# Tuning a minibinder against the dioxygenase LigA

The starting design is an 87-residue minibinder that lays one strand and one helix against its target, the aromatic ring-opening dioxygenase LigA. Nothing here is measured experimentally: all structures and binding effects are computed predictions.

Target sequence: MIPGTAVLSIDALTVAVEESPRYRDAAGAQAADGMSGMFGGWEAAGDDPDGGLLAGYLASVAEYSGRPVDRLRMLTARADGEDVVETALRALGPPPGPQPFVLVHSGADRDTLGAALPRLVHEMGWEVTEDMGLTHLGDLGGAAVVDLVSWWADPRAGATAVVLDQPLFALADAVPERLTAVGLRFGAGDGPLRVLARGEGGPVPESDHVFSGPGACGGWPELHRALQHDEPRPDDRILVRCGAGEHHAWVLLSRAAGTPWEL

Starting binder: SRKVKVKIYVDKDGNVVVVDESDDDDIKIFQEGNIIFIKYKTSKGLPEIAPPAYSFRGKFSNELKESIVRFALKHVLKSVGIDLEDD

Backbone model:
């Protein structure tokens, strides 16, 4: 049985995109350029006498992906700029009060999961009661995050979530053209986008608008664009899809009448 | 369909522990710290699932931590056609 199901609204939605992200050879990255900052959490957790945690992790990733390590590329750490997650959070703004924070990744994090969350919370100066991070939810993360928040959050306190489509690793011939982060602020069910239902697989419910897209962020970026153009009308039913084919998930929303959308 | 069984509990230090209780030699789940590794044998060779990881900071009930990790693991396994047995 799934733990408690809070009644939720989405009070704010932000999107950040980085075009043409840079990737470099994964096999050489450990030795060539002073990797300590890039894998700080992994290095601190590693105690492997045979080559460190990073080498073992790369071997595991190659094994699980079915690809040789020498064809893997790894996302280049930014020296001093904001990445998409920081941009999306800054646009979302601080929470109205103390609340939980959820980070969901489509794949592996640049640090070990959890190292980025404390840093981000500290840098934003936000009051966070608890935080949680999950990796490797694949293309379904954008819908799954709604389930996670509904289980955990006290609706009166709200919650902040980020869905991150920023794969740490890519194949040399399939390097992503863009990285995406979606920021979501959840409220008590009386906000501008009310969560009506959510599901995985099967037939989707009827809706007036369907938004979809690639990766874990799915249809959220297109919904964001549509909201900025005031396209969903009051009481419209809005379907946000993540994934495709047999492996898809969805969130059904309604645009609340009389409640203005401010982002 | 292929199925696995795990025991998920929270230890004395607040860490979530995942123990593979399956009797299927072709599917193995093991854990190093907060990273869960899934290895499974297909007719075509090596497994294709990258390892999931999780983190929790602050007050989470043990039941909630267990449920969230089970949810994430179930989700990853389903993506490759493996059912996680319910408790």
């Amino acid at each position: 049985m799934i733990p408690g199901t809070a009644v939720l609204s989405i009070d704010a939605l932000t999107v950040a995109v980085e075009e043409s992200p840079r990737y470099r050879d994964a096999a050489g990255a450990q030795a060539a350029d002073g990797m300590s900052g890039m894998f700080g959490g992994w290095e601190a957790a590693g105690d492997d006498p045979d080559g460190g945690l990073l080498a073992g992790y790369l071997a595991s990733v190659a094994e699980y992906s079915g690809r040789p390590v020498d064809r893997l590329r790894m996302l280049t750490a930014r020296a001093d700029g904001e990445d998409v997650v920081e941009t999306a959070l800054r646009a979302l703004g601080p929470p109205p009060g103390p609340q939980p924070f959820v980070l969901v990744h489509s794949g592996a994090d640049r640090d070990t999961l959890g190292a980025a969350l404390p840093r981000l919370v500290h840098e934003m100066g936000w009051e966070v009661t608890e935080d949680m991070g999950l990796t490797h939810l694949g293309d379904l993360g954008g819908a799954a995050v709604v389930d996670l928040v509904s289980w955990w959050a006290d609706p009166r306190a709200g919650a902040t979530a980020v869905v991150l489509d920023q794969p740490l690793f890519a194949l040399a011939d399939a390097v992503p053209e863009r990285l995406t982060a979606v920021g979501l602020r959840f409220g008590a069910g009386d906000g501008p986008l009310r969560v009506l239902a959510r599901g995985e697989g099967g037939p989707v419910p009827e809706s007036d608008h369907v938004f979809s897209g690639p990766g874990a962020c799915g249809g959220w970026p297109e919904l964001h664009r549509a909201l900025q153009h005031d396209e969903p009308r009051p009481d419209d039913r809005i379907l946000v899809r993540c994934g495709a084919g047999e492996h898809h998930a969805w969130v059904l929303l309604s645009r609340a009448a009389g409640t203005p959308w401010e982002l | 369909s292929r199925k696995v069984k795990v025991k998920i509990y929270v230890d004395k230090d607040g860490n979530v522990v995942v123990v593979d209780e399956s009797d299927d030699d072709d599917i193995k789940i093991f854990q190093e710290g907060n990273i869960i590794f899934i290895k499974y044998k297909t007719s075509k060779g090596l497994p294709e699932i990258a390892p999931p990881a999780y983190s929790f900071r602050g007050k989470f009930s043990n039941e909630l931590k267990e449920s969230i990790v089970r949810f994430a693991l179930k989700h990853v396994l389903k993506s490759v056609g493996i059912d996680l047995e319910d408790d």

The binder's fifth strand pairs with a target strand, with Ala53, Ser55 and Arg57 hydrogen-bonding to the backbone of the target's Thr135, Gly133 and Asp131. Next come the binder's loop residue Phe60 and a helix carrying Leu64, Ile68 and Phe71. Together they cover a hydrophobic patch formed by the target's Met132, Leu134, Leu148, Trp151 and Trp152. Farther along the helix, Lys78 forms a salt bridge with the target's Glu200.

All mutations are in the binder. Each mutant is built from and compared with the baseline, the best design up to that point.

## 1. Positions 47, 55, 57 and 71

Changing proline 47 to alanine, serine 55 to arginine, arginine 57 to leucine and phenylalanine 71 to lysine is predicted to diminish binding sharply. No reliable complex emerges, so only the old contacts offer clues.

Pro47 merely grazes the target, but Ser55 hydrogen-bonds to the target's Gly133 and Arg57 forms a salt bridge with its Asp131, which leucine cannot do. Lysine at 71 would put a charge where a ring lies against the target's Ala144, Leu148 and Trp151. Any of these changes could contribute.

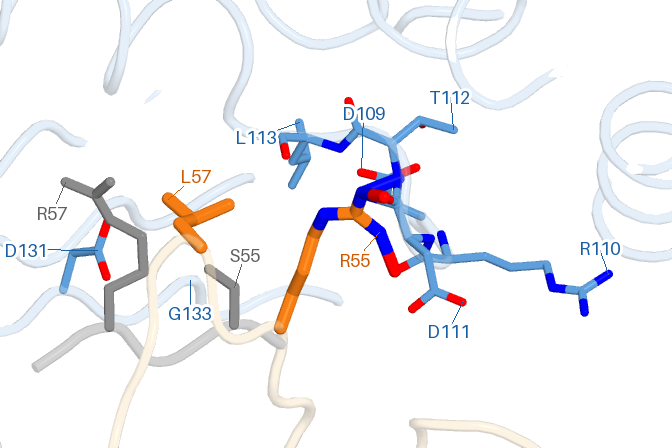
Serine 55 to arginine and arginine 57 to leucine near the target's Leu113, Asp131 and Gly133, with old side chains gray, new ones orange and target residues blue. These views use one predicted model apiece and draw its polar contacts as dashes; some don't hold up in repeat predictions, and the text doesn't count them.

## 2. Position 56

Phenylalanine 56 to leucine leaves predicted binding essentially unchanged, and the baseline stands. Both side chains rest against the target's Met132, suggesting that this strand position does not need an aromatic ring. Peripheral contacts rearrange with no evident net effect.

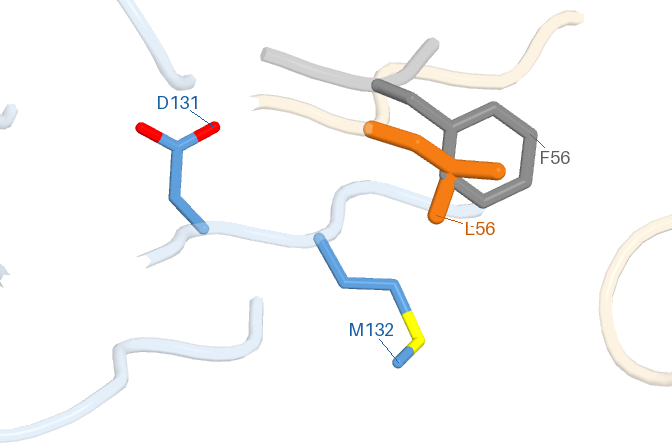
Phenylalanine 56 to leucine beside the target's Asp131 and Met132.

## 3. Positions 60 and 67

With phenylalanine 60 to asparagine and serine 67 to phenylalanine, the mutant is a far poorer predicted binder. It cannot be placed on the target with confidence.

In the baseline, Phe60 nestles among the target's Glu130, Asp131, Met132 and Trp152, while Ser67 touches the target's Pro3. The mutations remove a ring from the loop and add one to the helix, and this mutant alone cannot separate their effects.

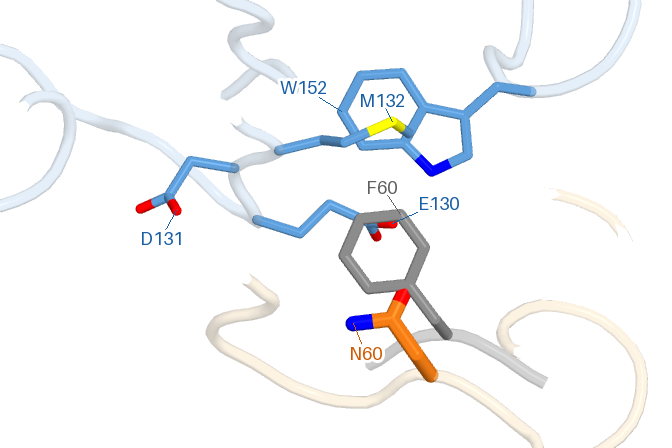
Phenylalanine 60 to asparagine among the target's Glu130, Asp131, Met132 and Trp152.

## 4. Positions 37, 47, 48 and 64

Combining phenylalanine 37 to lysine, proline 47 to asparagine, glutamate 48 to glycine and leucine 64 to serine is predicted to diminish binding.

Phe37, on the fourth strand, lies against the target's Ser60 and Tyr64, and the helix's Leu64 against its Trp152. Neither polar replacement keeps a lasting contact, while positions 47 and 48 remain marginal. The binder moves, and its Phe60 loses the target's Met132. Reduced hydrophobic contact is a plausible cause.

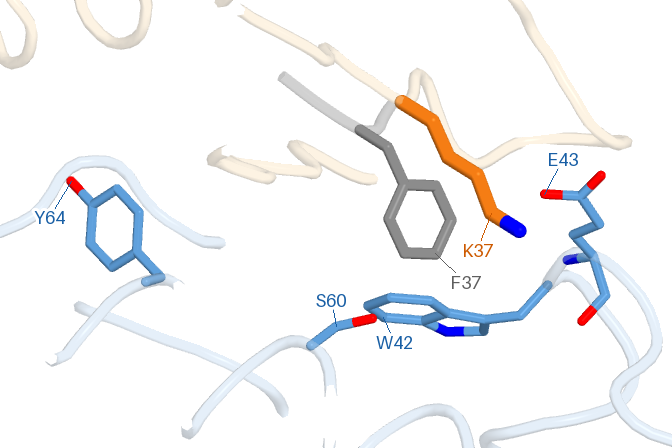
Phenylalanine 37 to lysine near the target's Trp42, Ser60 and Tyr64.

## 5. Position 53

Alanine 53 to phenylalanine makes little difference to predicted binding and is not adopted. The ring touches the target's Thr112 and Thr135, where alanine touches its Leu113, and the hydrogen bonds to Thr135 persist. This strand position apparently has room for bulk but gains little from it.

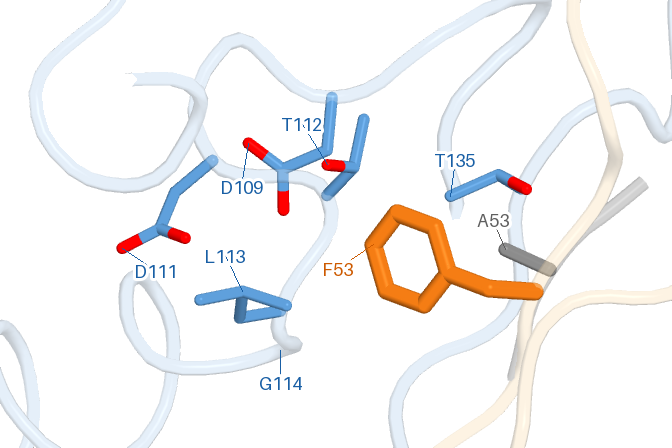
Alanine 53 to phenylalanine beside the target's Thr112, Leu113 and Thr135.

## 6. Position 60

On its own, phenylalanine 60 to asparagine gives a poorer predicted binder. Asparagine still touches the target's Glu130 and hydrogen-bonds to Trp152, but gives up the ring's packing against Asp131, Met132 and Trp152. The polar bond seems not to repay the lost surface. The decline is milder than in mutant 3, suggesting that Phe67 adds to the damage there.

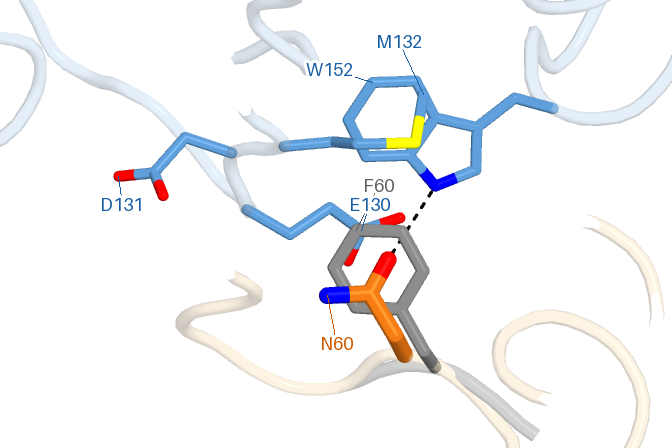
Phenylalanine 60 to asparagine beside the target's Glu130, Met132 and Trp152.

## 7. Positions 37, 56, 57 and 58

Phenylalanine 37 to methionine, phenylalanine 56 to isoleucine, arginine 57 to lysine and glycine 58 to arginine together are predicted to diminish binding greatly. No dependable arrangement is found.

The mutations look conservative except at Gly58, which brushes the target's Thr129 and Glu130 and may give the loop flexibility it needs. Yet lysine lacks the flat guanidinium group that Arg57 offers the target's Asp131, and the other two substitutions remove rings from its Tyr64 and Met132. The cause remains unresolved.

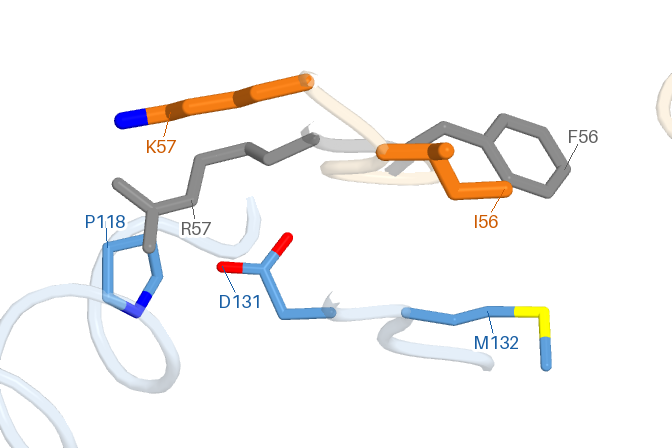
Arginine 57 to lysine and phenylalanine 56 to isoleucine near the target's Pro118, Asp131 and Met132.

## 8. Positions 37, 48, 49 and 60

A poorer predicted binder results from phenylalanine 37 to methionine, glutamate 48 to lysine, isoleucine 49 to valine and phenylalanine 60 to leucine.

Met37 fails to hold the target's Ser60 and Tyr64, and the binder's Lys48 and Val49 only skim that tyrosine. Leu60 keeps the target's Glu130 and Trp152 but misses Asp131 and Met132. Hydrophobicity alone may be insufficient at 60, although the other mutations cloud the comparison.

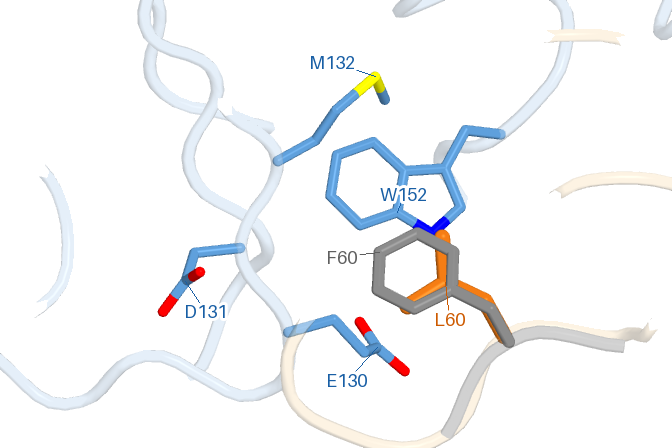
Phenylalanine 60 to leucine among the target's Glu130, Asp131, Met132 and Trp152.

## 9. Positions 47, 51, 53 and 60

The set of proline 47 to isoleucine, proline 51 to lysine, alanine 53 to proline and phenylalanine 60 to arginine is predicted to diminish binding.

Proline has no backbone NH to donate, which may explain why position 53 loses its hydrogen bonds to the target's Thr135. The binder shifts, and the bonds from position 51 to the target's His136 and from Ser55 to its Gly133 also disappear. Ile47 reaches His136, and Arg60 gains a salt bridge with the target's Glu130, but these apparently cannot offset the disrupted strand pairing.

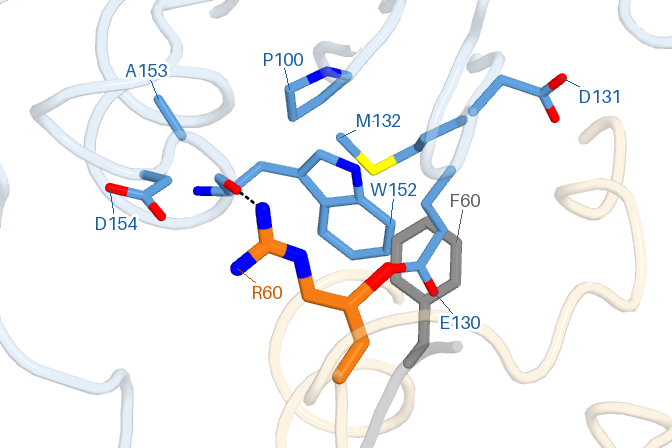
Phenylalanine 60 to arginine near the target's Glu130, Met132 and Trp152.

## 10. Position 68

Isoleucine 68 to alanine makes the design a poorer predicted binder. Isoleucine reaches from the helix to the target's Met132, Leu134 and Leu148, whereas alanine reaches only Met132. The shorter side chain probably leaves a gap in the hydrophobic patch.

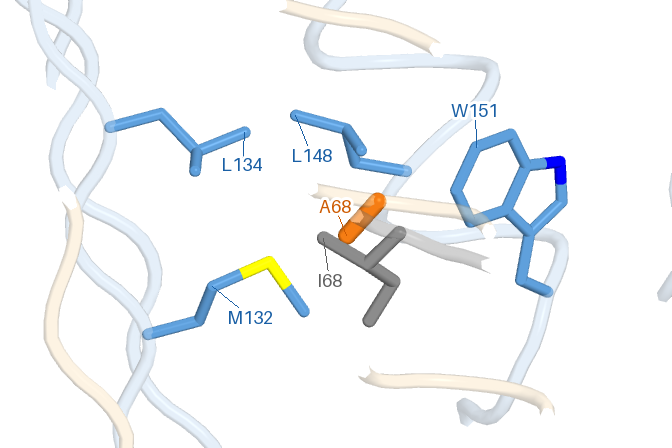
Isoleucine 68 to alanine facing the target's Met132, Leu134 and Leu148.

## 11. Position 54

Mutating tyrosine 54 to lysine is predicted to diminish binding. Tyrosine lies lightly against the target's Leu113, Gly133 and Leu134, while lysine forms a salt bridge with its Asp109. However, the binder repositions, and Pro51 loses its hydrogen bond to the target's His136. The tyrosine may support the strand more than its faint contacts suggest.

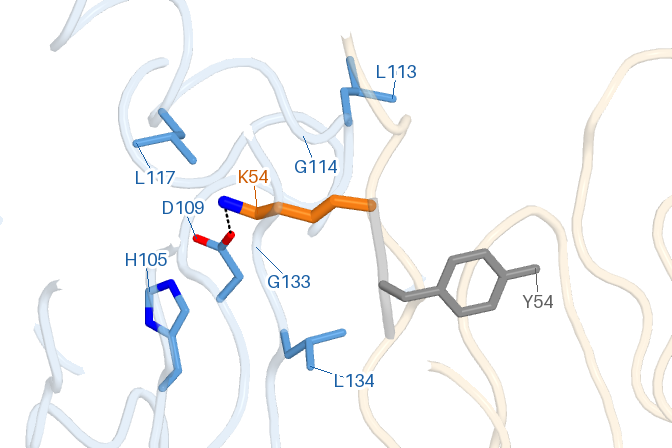
Tyrosine 54 to lysine near the target's Asp109, Leu113 and Leu134.

## 12. Positions 47 and 78

Proline 47 to lysine with lysine 78 to arginine is predicted to boost binding, and this mutant becomes the baseline.

Arg78 preserves the salt bridge to the target's Glu200, perhaps with better geometry. Lys47 only grazes the target's Glu63. Its neighbor Glu48 gains a hydrogen bond to the target's Ser60, though it also approaches the like-charged Glu63, and the binder's Phe37 loses the target's Tyr64. These mixed changes do not reveal which mutation helps.

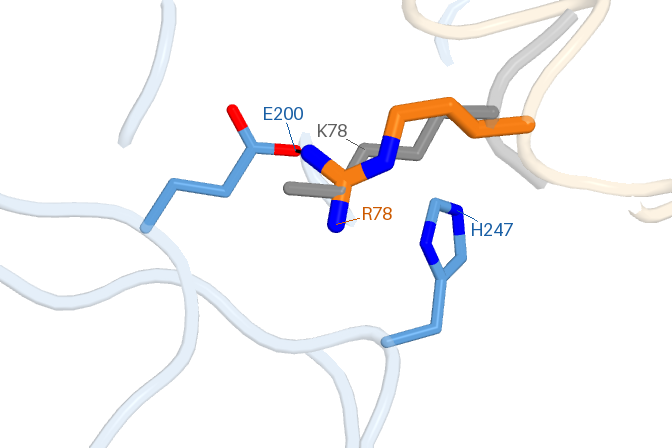
Lysine 78 to arginine beside the target's Glu200 and His247.

## 13. Position 50

Alanine 50 to isoleucine yields a better predicted binder and is carried forward. In the baseline, Ala50 touches the target's Tyr64 and His136. Isoleucine contacts only His136, while the binder's Lys39, Tyr40 and Lys47 now engage Tyr64. Glu48 gives up its hydrogen bond but escapes the target's Glu63.

The branched side chain, well suited to a strand, may help by settling this whole edge of the interface.

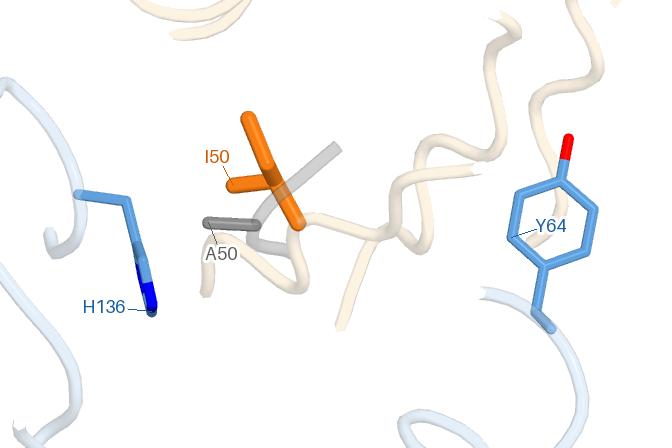
Alanine 50 to isoleucine near the target's Tyr64 and His136.

## 14. Positions 53, 54, 57 and 71

Introducing alanine 53 to glutamine, tyrosine 54 to glutamine, arginine 57 to leucine and phenylalanine 71 to methionine gives a much poorer predicted binder, with no trustworthy model of the complex.

The mutations alter the strand facing the target's Gly133 to Thr135, remove the charge paired with its Asp131, and take the ring away from its Leu148 and Trp151. Every mutant replacing Arg57 has now fared very poorly, but always alongside other mutations.

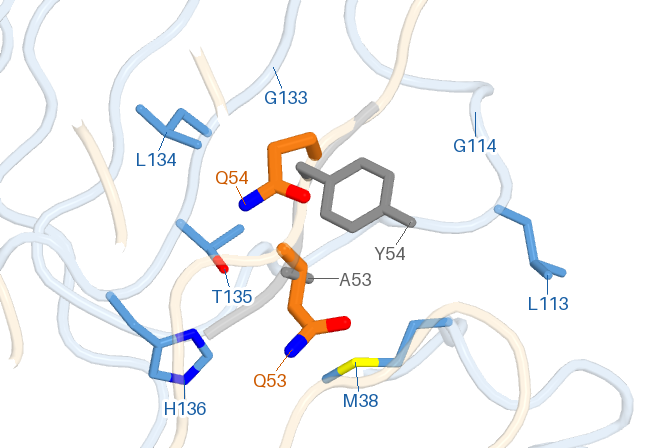
Alanine 53 to glutamine and tyrosine 54 to glutamine along the target's Gly133, Leu134 and Thr135.

## 15. Positions 52, 56, 67 and 75

Together, proline 52 to methionine, phenylalanine 56 to leucine, serine 67 to lysine and histidine 75 to arginine are predicted to boost binding, and all are kept.

Arg75 retains histidine's contact with the target's Leu140 and adds a salt bridge to Glu200. Lys67 lies against the target's Trp151, where serine only brushes its Met1. Met52 loosens proline's contact with the target's His136, and Leu56, neutral in mutant 2, still meets its Met132. The new helix contacts are the likeliest explanation, though neither is tested alone.

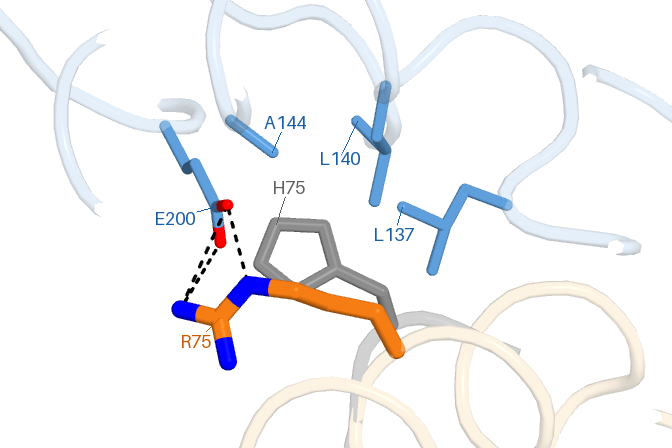
Histidine 75 to arginine near the target's Leu140 and Glu200.

## The resulting design

Mutant 15 is the best overall and a far better predicted binder than the start, with a confidently modelled interface. It carries Lys47, Ile50, Met52, Leu56, Lys67, Arg75 and Arg78.

Final binder: SRKVKVKIYVDKDGNVVVVDESDDDDIKIFQEGNIIFIKYKTSKGLKEIIPMAYSLRGKFSNELKEKIVRFALKRVLRSVGIDLEDD

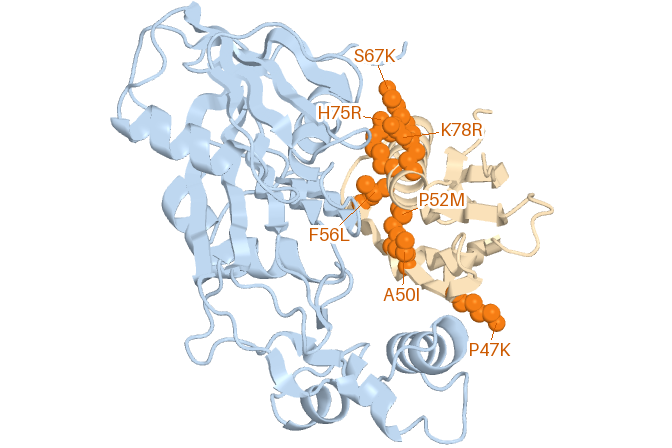
The final complex, with the target pale blue, the binder pale orange and side chains that differ from the start as orange spheres.

## What this target wants from a binder

The predictions favor a strand whose positions 53, 55 and 57 pair with the target's Thr135, Gly133 and Asp131. On that strand they favor isoleucine at 50 and tyrosine at 54, and accept alanine or phenylalanine at 53 and phenylalanine or leucine at 56. Keeping Ser55 and Arg57 is prudent, though the evidence comes from combined mutations.

Over the target's hydrophobic patch, they favor phenylalanine at binder position 60 and a large nonpolar side chain at 68, with less direct support for Leu64 and Phe71. At the margins, the best predicted design uses lysine at 67 against the target's Trp151 and arginines at 75 and 78 against its Glu200.

The changes to avoid appear to be proline within the paired segment, smaller side chains over the patch, and new polar contacts that come at the expense of packing or backbone hydrogen bonds.